# Designing a nanobody against a DRTGG domain

A methionine, flexible and greasy, sits where a loop turns into a helix on this target, a DRTGG domain protein from Bacteria candidate phyla. The binder is a 121-residue nanobody. All structures and binding effects here are predicted by computation, not measured in a laboratory.

Target sequence: MNKFTVETVKNLIPCKECYVVEPERCVSSICASDLMSEVLIIAQKDGIIVTNLLNIQTIRTAEMVEASAIVFVRGKKPTKEMVELAKKSGISIYVTDKGMFETCGMLYEKGLSMLI

Starting nanobody: QVQLQESGGGLVQAGGSLRLSCAASGRTLDNYILGWFRQAPGTEREFVAAIVWSIGKTYYADSVKGRFTISIDKAKNTVYLQMNSLKPEDTAVYYCAAWGDGMNGEIIDYWGQGTQVTVSS

Backbone model:
């Protein structure tokens, strides 16, 4: 079984670190969605959320599901307010220039998937 | 469009209990998350509890776990916050909120006017 942590996400996809916290925290699954209602239903603890949803409520949703990290796709950069909330919530933020499909494909190839 | 109205706030002694209600009207809530936030003077509004309307899955801030319970009554279109073992630090204006996916993949949120909860020692 592959072991992934917040620290290793940068090695899994081409990305920028907007904020990294708890580098040893586990990253065991992904949830890729542009629907916050879907994220709340299917995301798992210690997962990565991959999304276009650049919104403060995306960070709150990630906190609720106890995600380890969020990856914003297509080069979307979080606001300062979003980063501050992520700091308080213990959630790391990455940004990639890649689109949703390519990002998910890279993560899947590296061994991350939905844990059913 | 969703409209939210809180009730049930008031003054209570430490160790006591209160139940907040939030009546929602306007639209079906099937794809919405309902929740409670609170704000004490001089602080930022903080998350308290949330429930996914469709499936009843609940989430709590660490500071209230084991003391507060969020629930819904779908027939009344109402979300509740049962607050037990209240502490002075729970003193705040409590806001009901609903948020969900908008028509164009955006997040839409709605907020109530707030209800004051004061916990005396």
């Amino acid at each position: 079984m592959n072991k992934f942590t917040v620290e290793t996400v940068k090695n899994l996809i081409p990305c920028k670190e907007c904020y990294v916290v708890e580098p040893e925290r586990c990253v065991s699954s992904i949830c890729a969605s542009d629907l916050m209602s879907e994220v709340l239903i299917i995301a798992q603890k210690d997962g990565i959320i991959v999304t276009n949803l650049l919104n403060i409520q995306t960070i709150r949703t990630a906190e609720m599901v106890e995600a380890s990290a969020i990856v914003f796709v297509r080069g979307k950069k979080p606001t300062k307010e979003m980063v501050e909330l992520a700091k308080k919530s213990g959630i790391s933020i990455y940004v990639t220039d890649k689109g949703m499909f390519e990002t998910c494909g890279m993560l899947y190839e590296k061994g991350l998937s939905m844990l059913i | 469009q969703v409209q939210l109205q809180e009730s049930g706030g008031g003054l209570v002694q430490a160790g006591g209990s209160l139940r907040l209600s939030c009546a929602a009207s306007g639209r079906t809530l099937d794809n919405y998350i309902l929740g409670w936030f609170r704000q004490a003077p001089g602080t930022e509004r903080e998350f308290v509890a949330a429930i996914v309307w469709s499936i009843g899955k609940t989430y709590y801030a660490d500071s209230v776990k084991g003391r507060f319970t969020i629930s819904i009554d779908k027939a009344k279109n109402t979300v509740y916050l049962q607050m037990n073992s209240l502490k002075p630090e729970d003193t705040a204006v409590y806001y009901c909120a609903a948020w969900g996916d908008g028509m164009n993949g955006e997040i839409i949120d709605y907020w109530g006017q707030g209800t004051q909860v004061t916990v005396s020692s």

That methionine is the target's Met36. Residues are numbered sequentially along each chain, not by an antibody scheme. Mutations are always in the binder, and each design is built from and compared with the best design so far.

## The Leu40 patch and CDR3

Problem: CDR2's Tyr59 lies against target Leu40, Met64 and Val65 and hydrogen-bonds to Leu40's backbone. CDR3's Asp109 hydrogen-bonds to target Gln57. What follows from mutating tyrosine 59 to phenylalanine and aspartate 109 to glutamate?

Solution: Predicted affinity increases, and both mutations are kept. Phe59 loses the hydrogen bond but retains the nonpolar contacts. The longer Glu109 both bonds to and rests against Gln57, and binder Ile33 gains target Ser37. Closer packing may explain the gain.

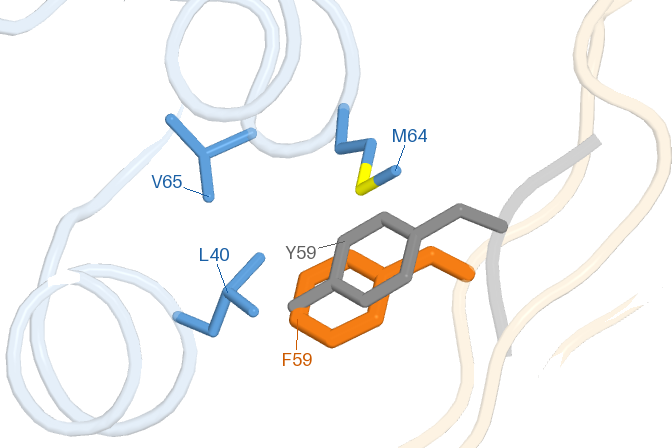
Tyrosine 59 to phenylalanine beside target Leu40, Met64 and Val65, with the old side chain gray, the new orange and target residues blue. Dashes in these pictures mark polar contacts in a single prediction; a bond that most other predictions lack is treated as absent in the text.

Problem: Phe59 and CDR3's Trp99 both touch target Met64. What about phenylalanine 59 to tyrosine with tryptophan 99 to valine?

Solution: The design ranks worse and has no reliable pose. Valine may be too short to replace the large ring, though either mutation could be responsible.

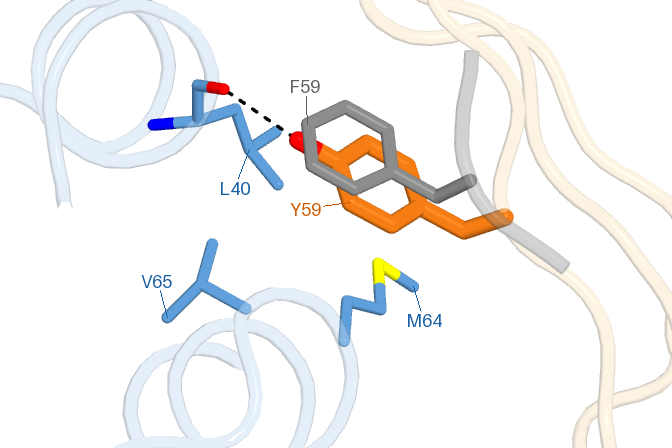
Phenylalanine 59 to tyrosine near target Leu40, Met64 and Val65.

## Around Met36 and Ser37

Problem: CDR3's Asp101 touches target Leu35 and hydrogen-bonds to the Met36 and Ser37 backbone and Ser37's side chain. Phe59 covers the Leu40 patch. How do phenylalanine 59 to valine and aspartate 101 to methionine fare?

Solution: Predicted affinity decreases sharply, and the binder cannot be placed with confidence. A carboxylate suits the exposed backbone amides at a helix's start, and methionine probably cannot stand in for it. Valine also offers less surface than a ring.

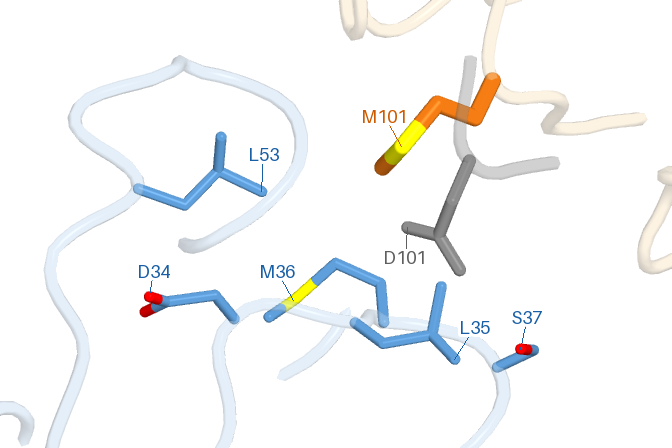
Aspartate 101 to methionine near target Leu35, Met36 and Ser37.

Problem: With the same contacts at stake, what about phenylalanine 59 to leucine and aspartate 101 to glycine?

Solution: This is a poorer predicted binder, with an uncertain pose. Leucine stays hydrophobic, but glycine has no side chain to accept hydrogen bonds, a plausible cost.

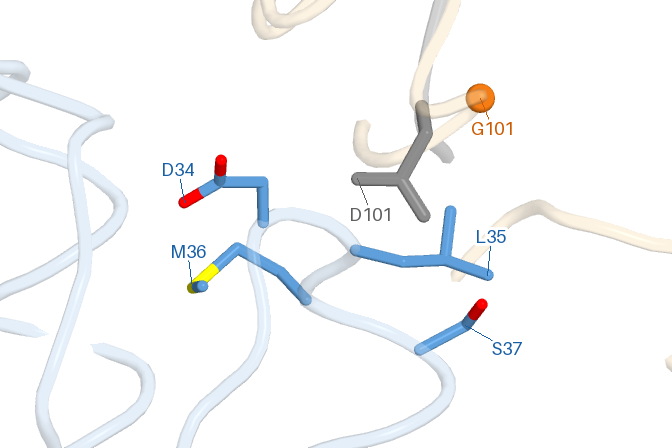
Aspartate 101 to glycine near target Leu35, Met36 and Ser37.

Problem: Asp101 bonds to target Met36 and Ser37, while CDR3's Gly105 only grazes target Leu53. What do aspartate 101 to serine and glycine 105 to valine do?

Solution: The predicted effect is negative, and no dependable pose emerges. Serine is polar but short and uncharged, and branched valine may strain the loop.

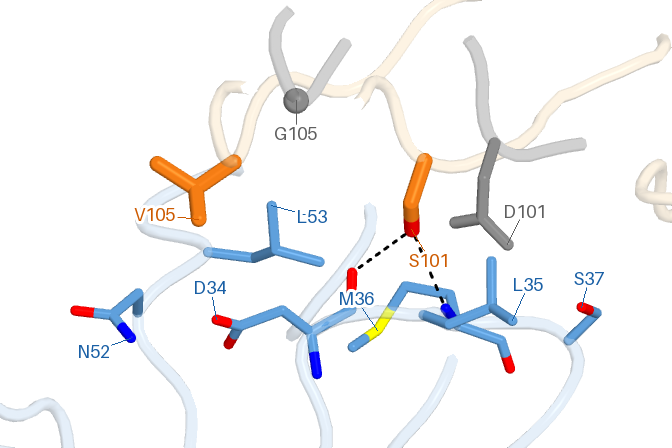
Aspartate 101 to serine and glycine 105 to valine near target Met36, Ser37, Asn52 and Leu53.

## From Met64 to Gln57

Problem: Phe59 spans target Leu40, Met64 and Val65, and Trp99 meets Met64. What happens with phenylalanine 59 to valine and tryptophan 99 to phenylalanine?

Solution: The design ranks worse, and the pose shifts. Val59 reaches only Met64, and Phe99 lies against target Gln57. Binder Ile55 and Lys57 lose their contacts with target Leu40 and Ile41, suggesting that the ring at 59 helps seat CDR2.

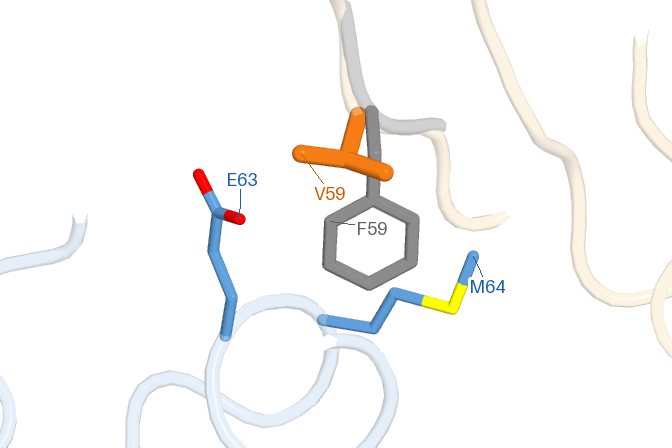
Phenylalanine 59 to valine near target Glu63 and Met64, with the old binder laid onto the new pose.

Problem: Asp101 bonds to target Met36 and Ser37, and Glu109 to target Gln57. How do aspartate 101 to threonine and glutamate 109 to glutamine compare?

Solution: The pair is expected to reduce affinity and leaves the pose unresolved. Both replacements can hydrogen-bond, so charge or geometry may matter beyond polarity alone.

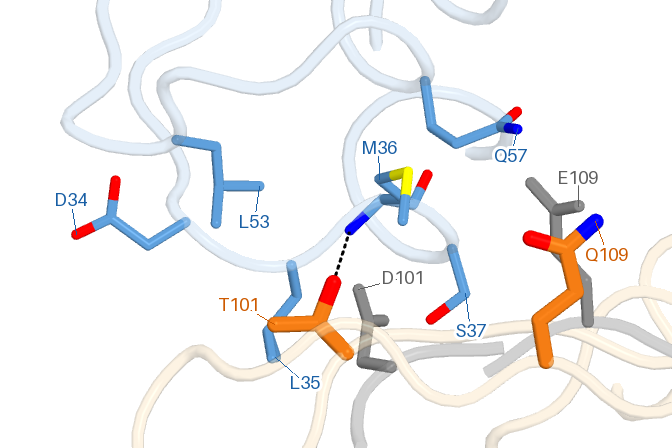
Aspartate 101 to threonine and glutamate 109 to glutamine near target Met36, Ser37 and Gln57.

## Beside Leu40 and Ile41

Problem: In CDR2, Ile55 leans on target Ile41, and Lys57 hydrogen-bonds to the backbone of target Leu40 and Ile41. What comes of isoleucine 55 to leucine and lysine 57 to arginine?

Solution: Predicted affinity decreases, with no trustworthy pose. Both mutations are conservative, but arginine's broad tip may fit the backbone carbonyls less well than lysine's compact amine.

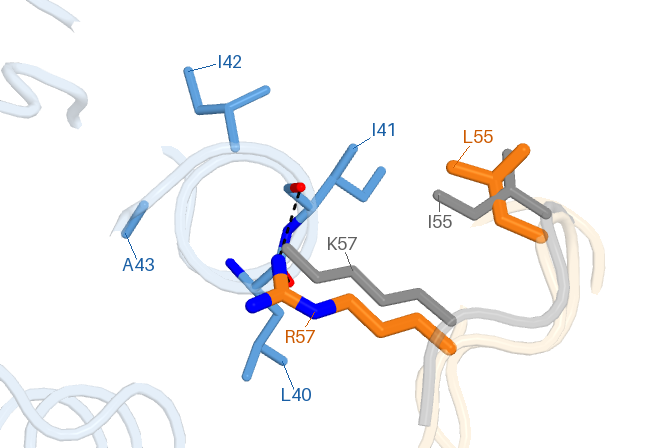
Lysine 57 to arginine and isoleucine 55 to leucine near target Leu40 and Ile41.

Problem: CDR1's Ile33 touches target Ser37 and Leu40, and Phe59 also meets Leu40. What about isoleucine 33 to serine with phenylalanine 59 to tyrosine?

Solution: The ranking is essentially unchanged, so the best design so far stands. Ser33 hardly reaches Leu40. Tyr59 regains its bond to Leu40's backbone while binder Lys57 loses its own, so gains and losses may cancel.

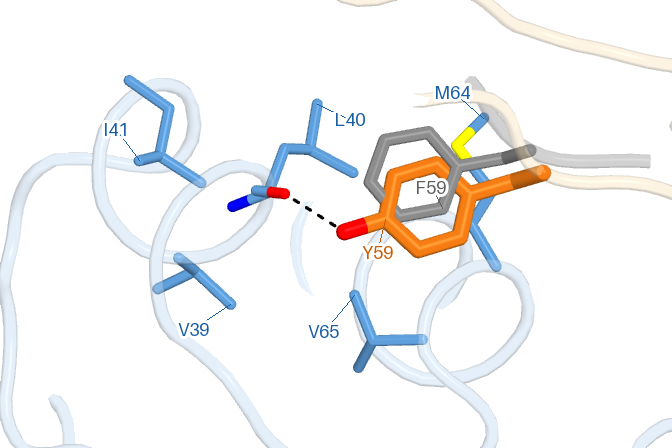
Phenylalanine 59 to tyrosine near target Leu40, Met64 and Val65.

## CDR3 and its neighbours

Problem: CDR3's Ile107 nestles among target Met36, Leu53, Asn55 and Gln57, while Phe59 covers the Leu40 patch. How do phenylalanine 59 to tyrosine and isoleucine 107 to methionine fare?

Solution: The design ranks worse, and its pose is uncertain. Since the previous design tolerates Tyr59, suspicion falls on Met107, which lacks isoleucine's compact, branched shape.

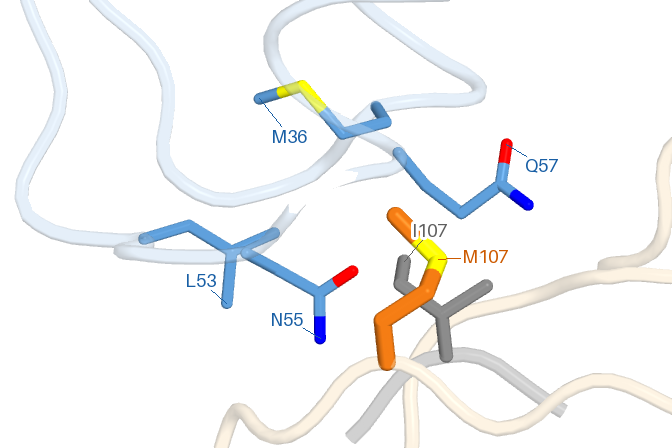
Isoleucine 107 to methionine near target Met36, Leu53, Asn55 and Gln57.

Problem: CDR2's Val52 touches target Ile41, and Gly105 skims target Leu53. What follows from valine 52 to methionine and glycine 105 to methionine?

Solution: This is a better predicted binder, and both mutations carry forward. Met52 spans target Ser37, Leu40 and Ile41, though binder Ile33 loses Ser37. Met105 reaches target Asp34 and Asn52. The long, flexible side chains probably fill unused space.

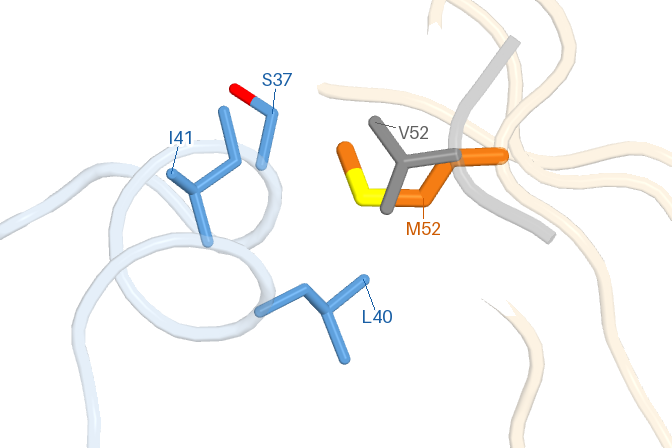
Valine 52 to methionine near target Ser37, Leu40 and Ile41.

Problem: Trp99 now contacts target Met36, Gln57 and Met64, while CDR3's Met103 has no stable partner. What do tryptophan 99 to leucine and methionine 103 to aspartate do?

Solution: The pair is expected to enhance affinity and is kept. Leu99 retains Met36 and Gln57, and Asp103 remains unengaged. Binder Ile33 gains Met36 and Ala50 gains Met64, while Met52 loses target Ser37 and Ile55 loses target Ile41. Leucine may let its neighbours settle closer, but its effect is not isolated.

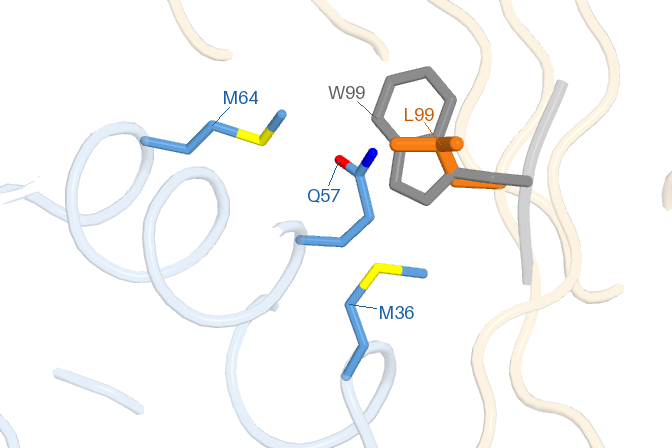
Tryptophan 99 to leucine near target Met36, Gln57 and Met64.

## Across the helical face

Problem: Ile33 rests on target Met36 and Leu40, and Phe59 on target Leu40 and Met64. What about isoleucine 33 to serine with phenylalanine 59 to glutamate?

Solution: The design ranks far worse, without a credible pose. Ser33 is tolerated earlier alongside Tyr59, so the likelier cause is placing a charge against hydrophobic side chains.

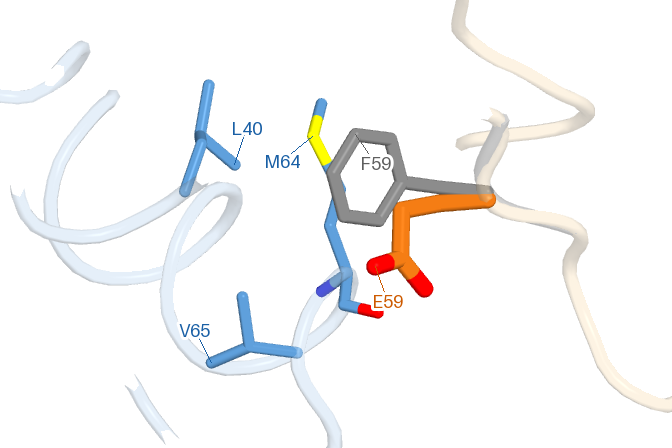
Phenylalanine 59 to glutamate near target Leu40, Met64 and Val65, with the variant laid onto the earlier design's pose.

Problem: Phe59 meets target Leu40 and Met64, and Met105 meets target Asp34 and Asn52. How do phenylalanine 59 to tyrosine and methionine 105 to glycine compare?

Solution: The predicted effect is negative. Tyr59 keeps its packing and bonds to Leu40's backbone, but Gly105 only brushes target Leu53, and binder Met52 loses Leu40. The added bond apparently cannot repay the lost packing.

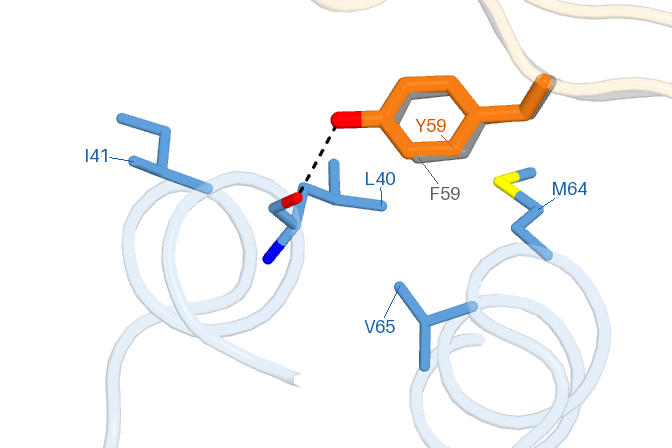
Phenylalanine 59 to tyrosine near target Leu40, Ile41, Met64 and Val65.

Problem: Asp101 bonds to target Met36 and Ser37, and Glu109 to target Gln57. What happens with aspartate 101 to asparagine and glutamate 109 to aspartate?

Solution: Predicted affinity decreases, and the binder shifts. Asn101 loses the hydrogen bonds, and binder Ile33 and Leu99 leave Met36. Asp109 forms a salt bridge with target Arg60 and binder Asp103 bonds to Ser37's backbone, yet these seem not to replace the carboxylate at 101.

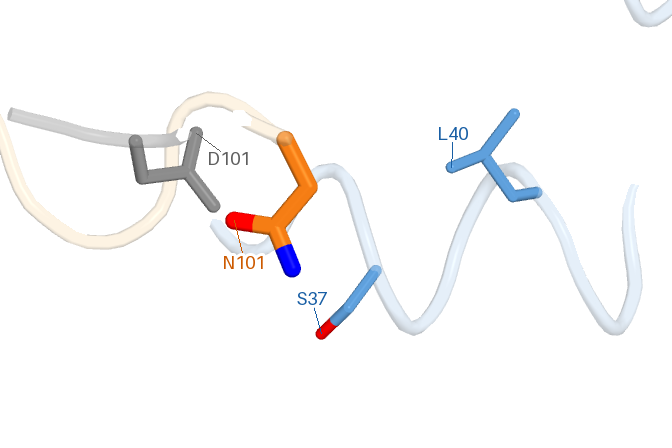
Aspartate 101 to asparagine near target Ser37 and Leu40, with the old binder laid onto the new pose.

Problem: Leu99 touches target Met36 and Gln57, and Met105 touches target Asp34 and Asn52. What comes of leucine 99 to tryptophan and methionine 105 to glycine?

Solution: This is a much poorer predicted binder. Trp99 trades Met36 for target Met64, Gly105 gives up both partners, and binder Ile33 also loses Met36. The drop exceeds that of the other design restoring Gly105, hinting that tryptophan adds a cost.

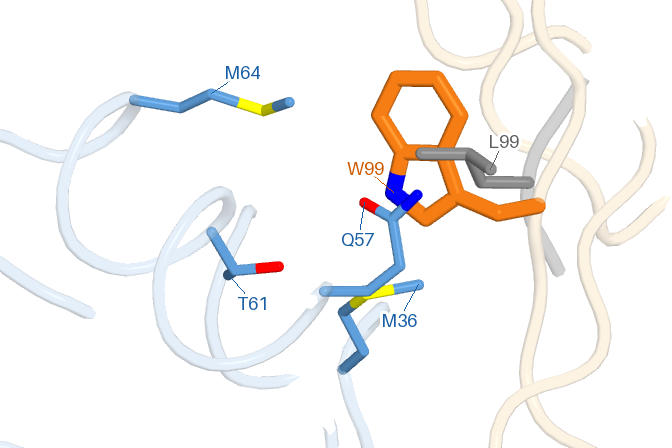
Leucine 99 to tryptophan near target Met36, Gln57 and Met64.

Problem: Ile55 now just skims target Ile41, as CDR3's Gly100 does target Met36. What about isoleucine 55 to valine with glycine 100 to arginine?

Solution: The design ranks better, and both mutations are kept. Val55 has no lasting contact, and Arg100 only grazes Met36. Binder Met52 regains target Ser37, while Ile33 loses Met36 and Leu99 loses target Gln57. These contacts do not explain the gain.

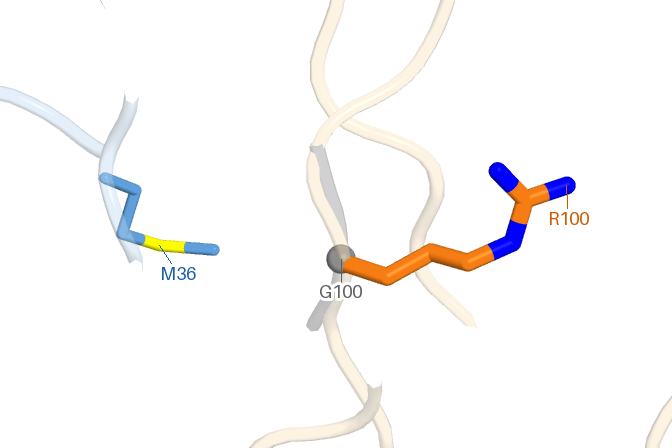
Glycine 100 to arginine near target Met36.

## What the target wants

This last design is the best overall. It ranks far better than the start and has a confidently predicted interface.

Final nanobody: QVQLQESGGGLVQAGGSLRLSCAASGRTLDNYILGWFRQAPGTEREFVAAIMWSVGKTFYADSVKGRFTISIDKAKNTVYLQMNSLKPEDTAVYYCAALRDGDNMEIIEYWGQGTQVTVSS

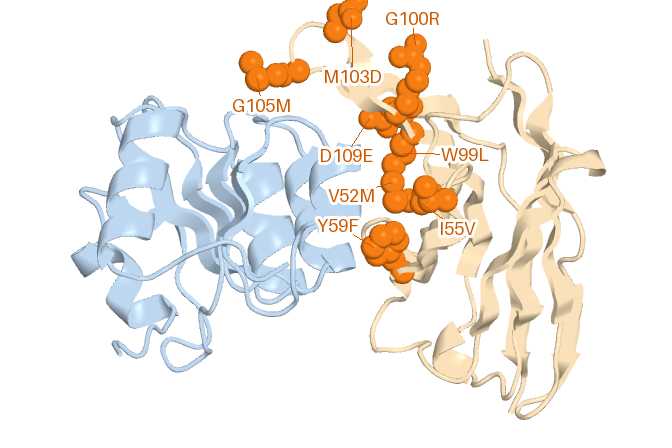
The whole final complex, with the target pale blue, the binder pale orange and side chains that differ from the start as orange spheres.

Because the mutations come in pairs, individual preferences are inferences. The predictions favor aspartate at binder position 101, facing the target's Met36 and Ser37 backbone, and an aromatic ring at 59, over target Leu40 and Met64. Around target Met36, they favor Leu99 and Ile107. They also favor Met52 reaching target Leu40 and Ile41, Met105 reaching target Asp34 and Asn52, Lys57 bonding to the target backbone, and Glu109 bonding to target Gln57.

They argue against replacing Asp101, even with asparagine, against a small or charged residue at 59, and against returning 105 to glycine. Val55, Arg100 and Asp103 belong to the best design, but no steady contact shows that the target needs them.